# A minibinder against a gamma-butyrobetaine hydroxylase-like domain

The surface this minibinder covers is a hydrophobic patch, built from strand side chains and bordered by polar loops. It belongs to a gamma-butyrobetaine hydroxylase-like N-terminal domain-containing protein from Alphaproteobacteria. All structures and outcomes here are computed, and none has been tested at the bench.

Target sequence: MFKVTEIRLNKNKSELKVLFDDKFSGKLSSELLRVESPSAEVQGHAPNQKKTPSGKSNIKIENIEPIGNYAIAIKFDDGHSTGIFSWDYLRKLSENKNTLWENYLKRIKDLKLSR

Starting binder, 94 residues: NEDEERARQILRIFGFSREEARRIVEVAREKGVEELEEFVRLLIKEDYEKGAERARRMYEETRGLSPRARLRAVLRELRAADPDGRERARIIRQ

Folding the sequences together gives this model.
């Protein structure tokens, strides 16, 4: 498991910087974190039930709560507070953010939604 | 229910499937556990490696048991575990 050594929320609360103990650094927008939240509200209860949240282009992180020494819970300013982001999940998001973002934009377009 | 969802996500982090996590939380609620997230965090403790190993071993040892029998095994493990499940947060900076 990757260990996180620092988590920093920017002044605008729109971006999370995550530093890992192997010195890898990831920048994750609050929008990406919100639309890829591990909560069942987003992921559904089966892989084919994954949701595509829309209208999140101005989303902000309201609060960050540590969960043990292995995760954080993130509360967003739209009231979503059920996402628990493990160190491994934060690493996965950081390593794959461009692909995940492109896939999200395609889903938004295909479903005729807007950011 | 947010408490139930958070409890399920913690179980998922430690290798329980979606169905396993749902069933464990459902049985715990039926037995009167009021703070499900706290219950699961105490079960796992804060040490990821030890908590994951304990949870996986306990799941494997209770595999095939009824949900009720599995909940009893979980509660027995909690009673044996050290009560100092205090959270040791990473430094968060803003």
């Amino acid at each position: 498991m990757f260990k996180v050594t620092e988590i920093r929320l920017n002044k605008n609360k729109s971006e999370l910087k995550v530093l890992f103990d192997d010195k890898f650094s990831g920048k994750l927008s609050s929008e990406l974190l919100r639309v890829e939240s591990p909560s069942a509200e987003v992921q559904g209860h089966a892989p084919n039930q994954k949701k595509t949240p829309s209208g999140k282009s101005n989303i902000k992180i309201e609060n960050i709560e540590p969960i043990g020494n292995y995760a954080i819970a993130i509360k967003f300013d739209d009231g979503h507070s059920t996402g628990i982001f493990s160190w491994d999940y934060l690493r996965k998001l950081s390593e794959n953010k461009n692909t995940l973002w492109e896939n999200y934009l395609k889903r938004i377009k295909d479903l005729k939604l807007s950011r | 229910n947010e408490d139930e969802e958070r409890a399920r996500q913690i179980l998922r982090i430690f290798g329980f499937s979606r169905e396993e996590a749902r069933r464990i939380v459902e049985v715990a609620r039926e037995k009167g556990v009021e703070e499900l997230e706290e219950f699961v965090r105490l079960l796992i403790k804060e040490d990821y490696e030890k908590g994951a190993e304990r949870a996986r071993r306990m799941y494997e040892e209770t595999r095939g048991l009824s949900p009720r029998a599995r909940l009893r095994a979980v509660l027995r493990e909690l009673r044996a575990a050290d009560p100092d499940g205090r959270e040791r947060a990473r430094i968060i900076r803003q």

The binder's first helix supplies most of the initial interface. Its Ile10, Ile13 and Phe14 gather around target Tyr70, with Ile10 also reaching target Ile67 and Ile84. Binder Gln9 hydrogen-bonds to the backbone of target Thr82 and Ile84. Each design is made from the best one so far, the incumbent.

## The first helix and the patch around target Tyr70

Design 1 combines I13T, Y48T and A89L and is a poorer predicted binder than the start. Binder Ile13 rests against target Tyr70 and Ser86, and Tyr48, in the fourth helix, against target Met1 and Tyr70; loop residue Ala89 has no stable contact. The threonines offer less hydrophobic surface, but the variant cannot be placed reliably, and no single mutation can be blamed.

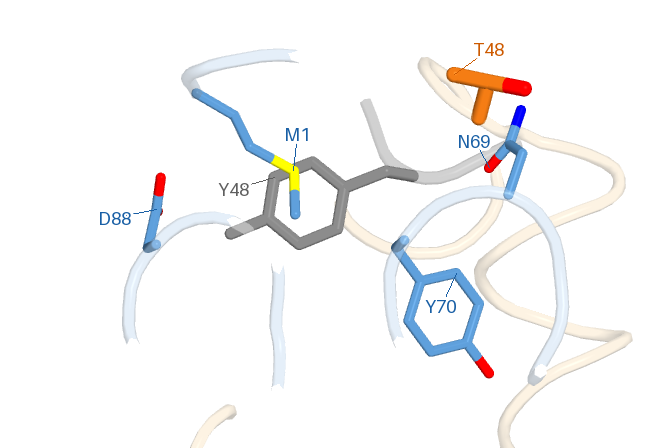
Y48T, overlaid on the earlier pose, with the old side chain gray, the new one orange, and target Met1, Asn69, Tyr70 and Asp88 blue. Here and below, any dashes link polar atoms that lie close in one sampled model; some don't hold up in repeat predictions, and the text doesn't count them.

Design 2, with I10Y, R41K and E87D, underperforms in silico. In the incumbent, Ile10 sits amid the hydrophobic patch, third-helix Arg41 leans on target Ile67, and loop residue Glu87 has no regular partner. Tyrosine may be too bulky for position 10, though without a trustworthy pose that remains a guess.

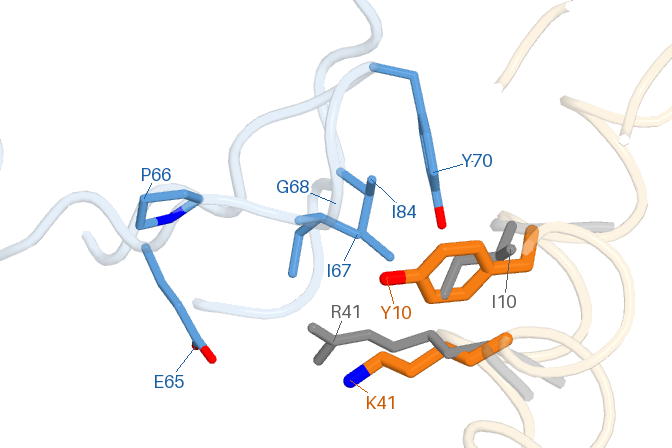
I10Y and R41K beside target Glu65, Ile67, Tyr70 and Ile84.

Design 3 carries E5D, R23E and P83V, and computed binding goes up. First-helix Glu5 touches target Ala40 and Thr82 and hydrogen-bonds to the Ala40 backbone. Aspartate, one methylene shorter, leaves Thr82 but keeps that bond and adds another to target Ser39. Elsewhere, binder Arg88 reaches target Gly68 and Asn69, while binder Arg6 loses its salt bridge to target Glu65. Positions 23 and 83 make no lasting contact, so Asp5 is a plausible but unproven cause. All three mutations go forward.

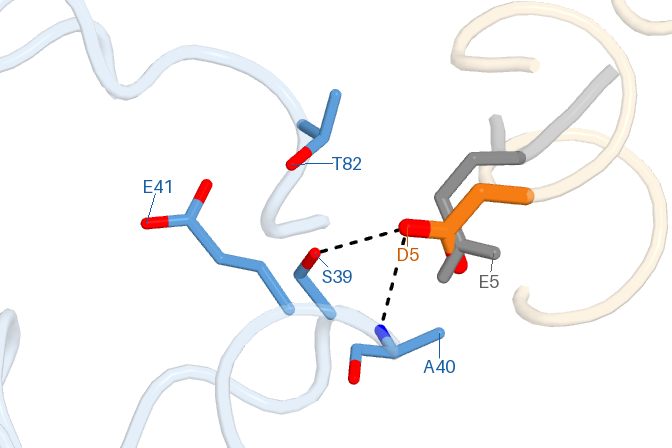
E5D with target Ser39, Ala40, Glu41 and Thr82.

## The fourth helix and the interface rim

Design 4 makes M58K alone and leaves predicted binding about level. Neither side chain at this fourth-helix position engages the target. The new contacts of binder Arg88 disappear at no clear cost, and the incumbent stays.

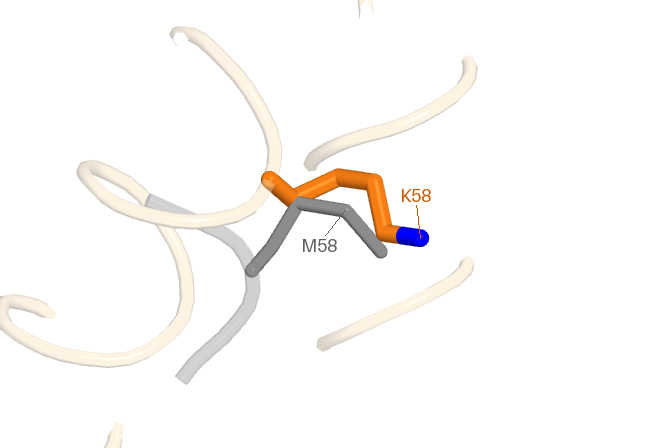
M58K, with the old binder overlaid on the new pose and no target residue close enough to draw.

Design 5 makes Y48T alone and is a far better predicted binder. Threonine gives up the ring's packing against target Met1 and Tyr70. Meanwhile, binder Leu43 gains a backbone hydrogen bond to target Tyr70, binder Ile44 meets target Ile67, and binder Asp47 meets target Asn69, although binder Arg6 lets go of target Ser81 and Thr82. In this setting, the smaller side chain may let the neighbouring segment settle closer. This becomes the incumbent, and it suggests that design 1 suffered from its other mutations or from the combination.

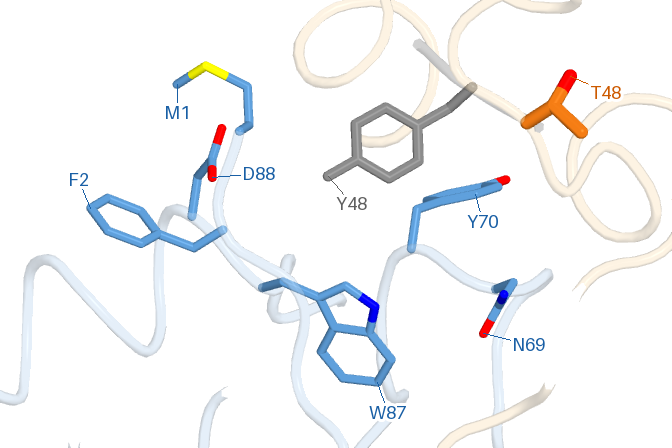
Y48T near target Met1, Phe2, Asn69, Tyr70 and Trp87.

Design 6 introduces D3E, R18P and R57E, which together are predicted to diminish binding. Second-helix Arg18 touches target Pro47, whereas proline finds no partner and, lacking an amide hydrogen, may disturb the helix. Binder positions 3 and 57 stay off the interface, so the contacts cannot reveal their share.

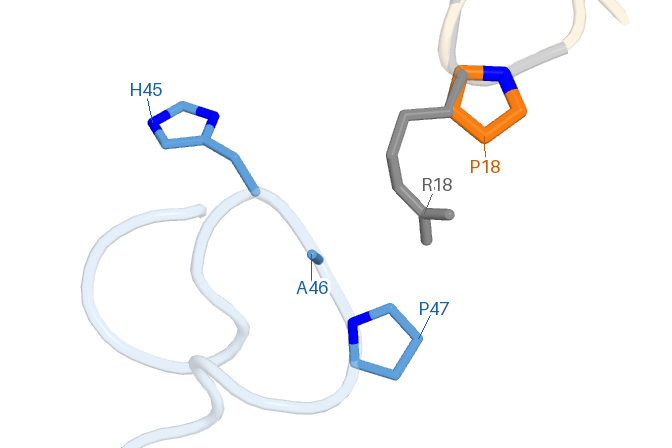
R18P opposite target His45, Ala46 and Pro47.

## The C-terminal strand and the helical face

Design 7 brings E2R, Q9S and I92W, and computed binding falls steeply. By now the incumbent's C-terminal strand pairs with a target strand, binder Ile92 bonding backbone to backbone with target Ile7 and Leu9. Tryptophan retains the packing against target Glu6 and Arg8 but loses the Leu9 bond. In the first helix, Ser9 seems too short for glutamine's hydrogen bonds, Arg2 trades target Thr82 for a glancing contact with Glu65, and Asp5 loses its bonds to target Ser39 and Ala40. Both regions may contribute to the decline.

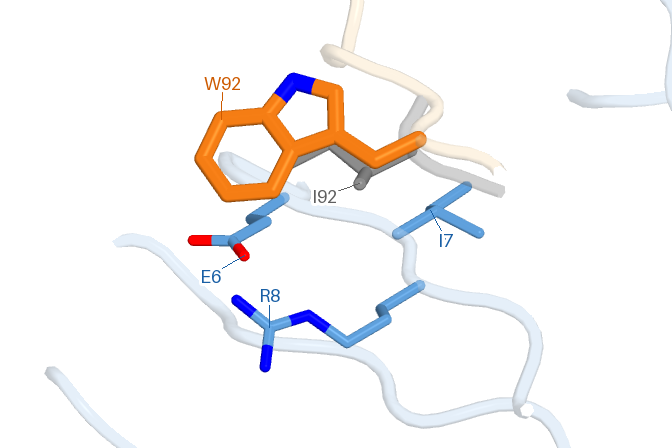
I92W against target Glu6, Ile7 and Arg8.

Design 8 applies M58K to the present incumbent and underperforms it in silico. Position 58 still has no steady partner, yet the pose shifts, parting binder Leu43, Ile44 and Ala89 from target Tyr70, Ile67 and Val4, respectively. The effect looks indirect. It may show only now because the Leu43 and Ile44 contacts arrive after design 4.

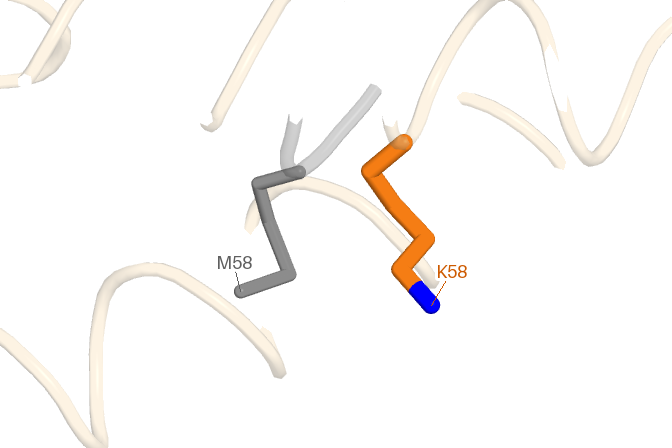
M58K, with no target residue near enough to show.

Design 9, combining E46R, R90A and I92Y, is a poorer predicted binder. Binder Arg90 pairs with the backbone of target Thr5 and Ile7 and forms a salt bridge with target Glu6; alanine does neither. Tyr92 turns to target Ile64 while binder Ile91 takes over pairing with Ile7, suggesting a slipped strand register. Binder loop position 46 only grazes the target with either charge.

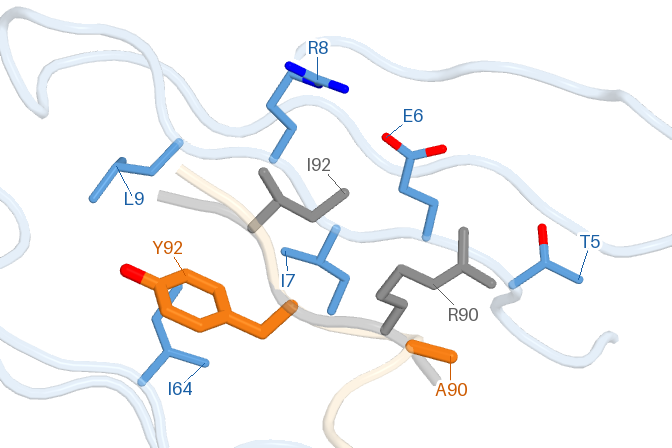
I92Y and R90A alongside target Thr5 through Leu9 and Ile64.

Design 10 carries Q9L, R18V and R93V and underperforms badly in silico. Leucine has no side-chain amide to reproduce the bonds of binder Gln9. Valine likewise cannot offer the side-chain hydrogen bonds that binder Arg93 makes to target Asn63 and the Ile64 backbone, and at position 18 it may fall short of target Pro47. These are chemical inferences, since no dependable complex emerges.

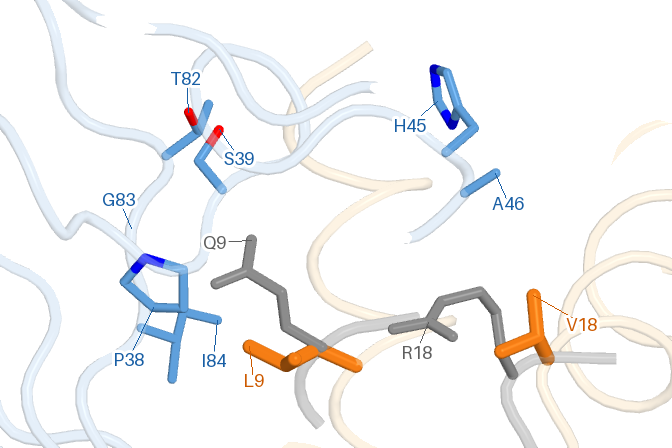
Q9L and R18V, overlaid on the earlier pose, with target Pro38, His45, Thr82 and Ile84.

Design 11 pairs E37R with T48Y and outperforms the incumbent in silico. The restored Tyr48 again lies against target Met1 and Tyr70, and now its backbone also hydrogen-bonds to target Asn69. Third-helix position 37 has no stable contact before or after, although the starting Glu37 lies near target Glu65, so removing a like charge might help. Given design 5, either tyrosine's value depends on its surroundings or Arg37 outweighs its cost; the contacts do not settle which. Both mutations are kept.

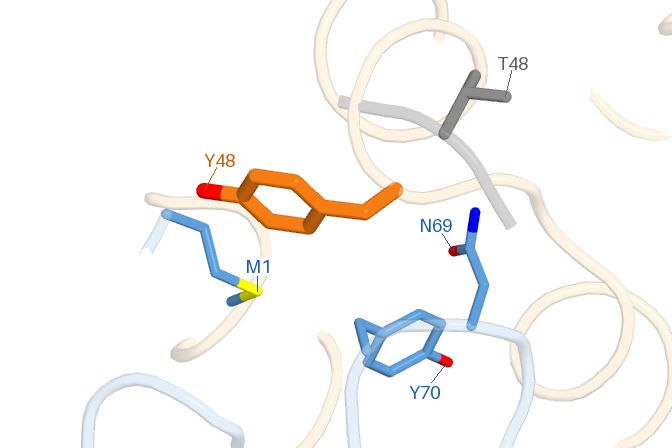
T48Y beside target Met1, Asn69 and Tyr70.

Design 12 makes Y48M and I91W, and computed binding drops sharply. Met48 holds none of the tyrosine's contacts. Binder Ile91 nestles against target Ile64 and Pro66, whereas tryptophan moves to target Thr5, Glu6, Ile7 and Trp87, and binder Ala89 loses its packing there. The bulky ring probably rearranges the strand, though its effect is not isolated.

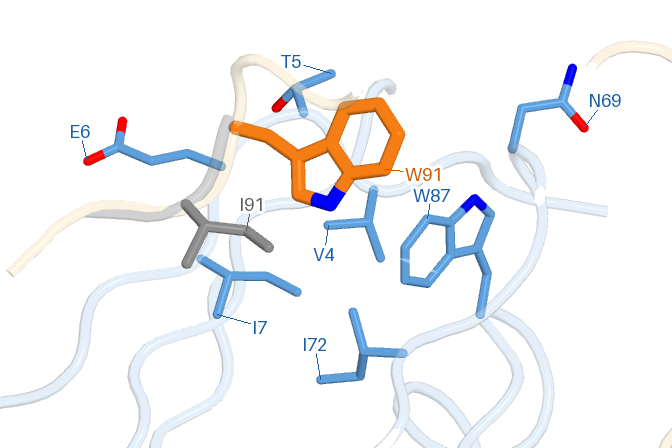
I91W among target Val4, Thr5, Glu6, Ile7 and Trp87.

Design 13, with Q9H, R93K and Q94D, is a much poorer predicted binder. His9 keeps the hydrogen bond to target Ile84 but not to Thr82, and binder Asp5 loses its bonds to target Ser39 and Ala40. The binder's tail looks well served: Lys93 still bonds to target Asn63, and Asp94 adds a salt bridge to target Arg8. The likelier trouble is therefore in the first helix.

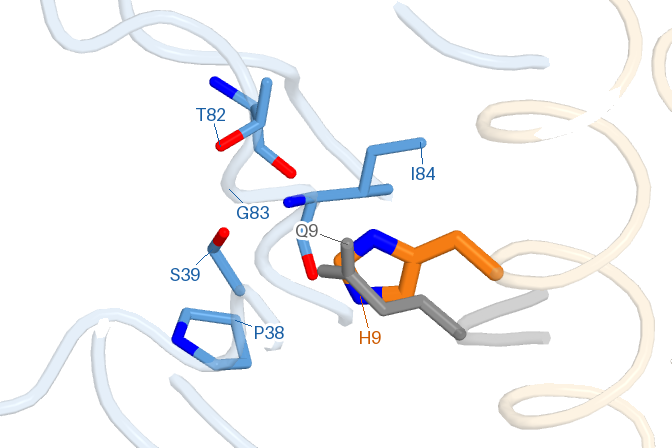
Q9H with target Pro38, Ser39, Thr82, Gly83 and Ile84.

## The first two helices and the loop before the strand

Design 14 introduces D5E, R6N and R18P and is predicted to diminish binding greatly. Glu5 holds on to target Ala40 but loses Ser39. Asn6 touches target Ile84 as arginine does, while Pro18 gives up only faint contacts with target His45 and Pro47. Binder Glu2 and Gln9 also lose packing against target Thr82 and Pro38, respectively, so the first helix may sit less snugly.

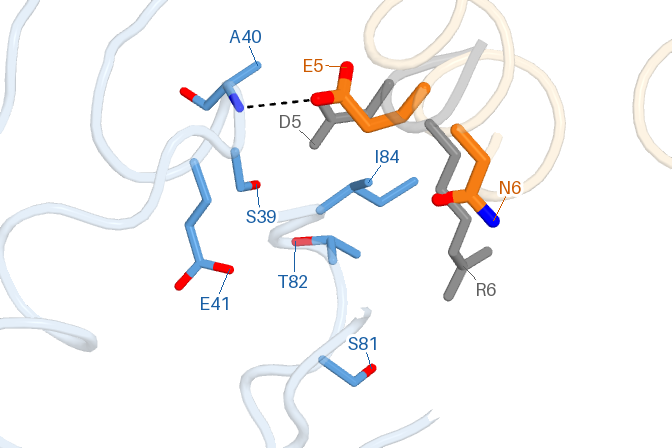
D5E and R6N near target Ser39, Ala40, Ser81, Thr82 and Ile84.

Design 15 combines D5E, E87D and A89L, and computed binding goes down. In the binder's loop, Asp87 gains a salt bridge to target Lys3, and Leu89 adds target Ile7 to alanine's contacts. However, Glu5 again lacks the hydrogen bond to target Ser39, and binder Gln9 again leaves target Pro38. These losses may outweigh the gains.

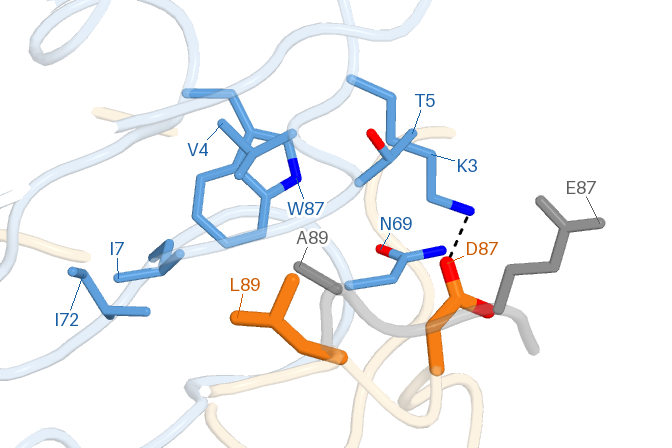
A89L and E87D with target Lys3, Val4, Ile7, Asn69 and Trp87.

Design 16 makes I24L and performs about the same in silico. Neither isomer at this second-helix position has a lasting target contact, which fits a neutral exchange. The incumbent stands.

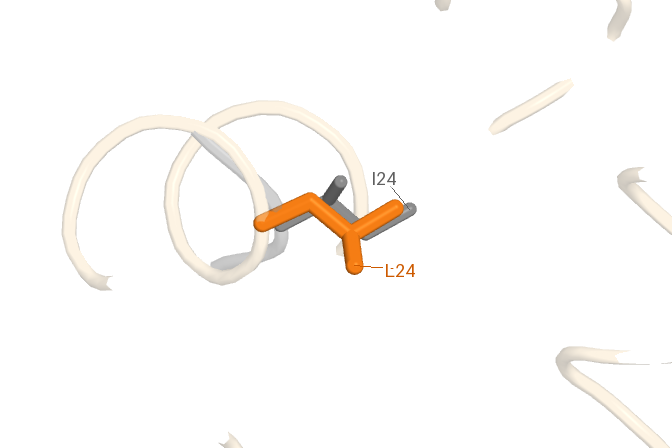
I24L, with no target residue within drawing range.

## The whole interface

The best overall is design 11, a far better predicted binder than the start, with a confidently modelled interface. It carries E5D, R23E, E37R and P83V, and position 48 is tyrosine once more.

Final binder: NEDEDRARQILRIFGFSREEAREIVEVAREKGVEELREFVRLLIKEDYEKGAERARRMYEETRGLSPRARLRAVLRELRAADVDGRERARIIRQ

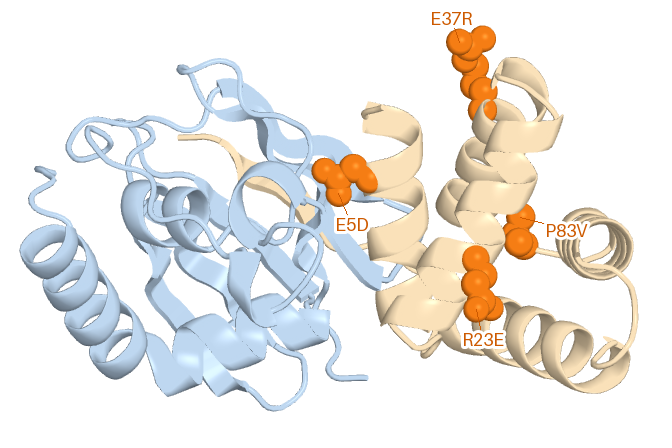
The final complex, with the target pale blue, the binder pale orange, and side chains that differ from the start as orange spheres.

The predictions favor a helix that covers target Tyr70 and Ile84 with hydrophobic side chains, here Ile10, Ile13 and Phe14, beside polar residues of suitable reach. Binder Asp5 serves target Ser39 and Ala40, and binder Gln9 serves the backbone of target Thr82 and Ile84. Every replacement of Asp5 or Gln9 fares worse, though always alongside other mutations. Binder Leu43, Ile44 and Asp47 extend the interface along target Ile67 to Tyr70, while position 48 shows no fixed preference.

They also favor a binder strand paired with target Thr5 to Leu9, with small Ala89 leading into Arg90, β-branched Ile91 and Ile92, and a hydrogen-bond donor at 93 for target Asn63. They argue against lysine at binder position 58 and, more tentatively, against large aromatics at 10, 91 or 92 and proline at 18. Extra peripheral salt bridges do not rescue predicted binding in designs that lose the first helix's hydrogen bonds.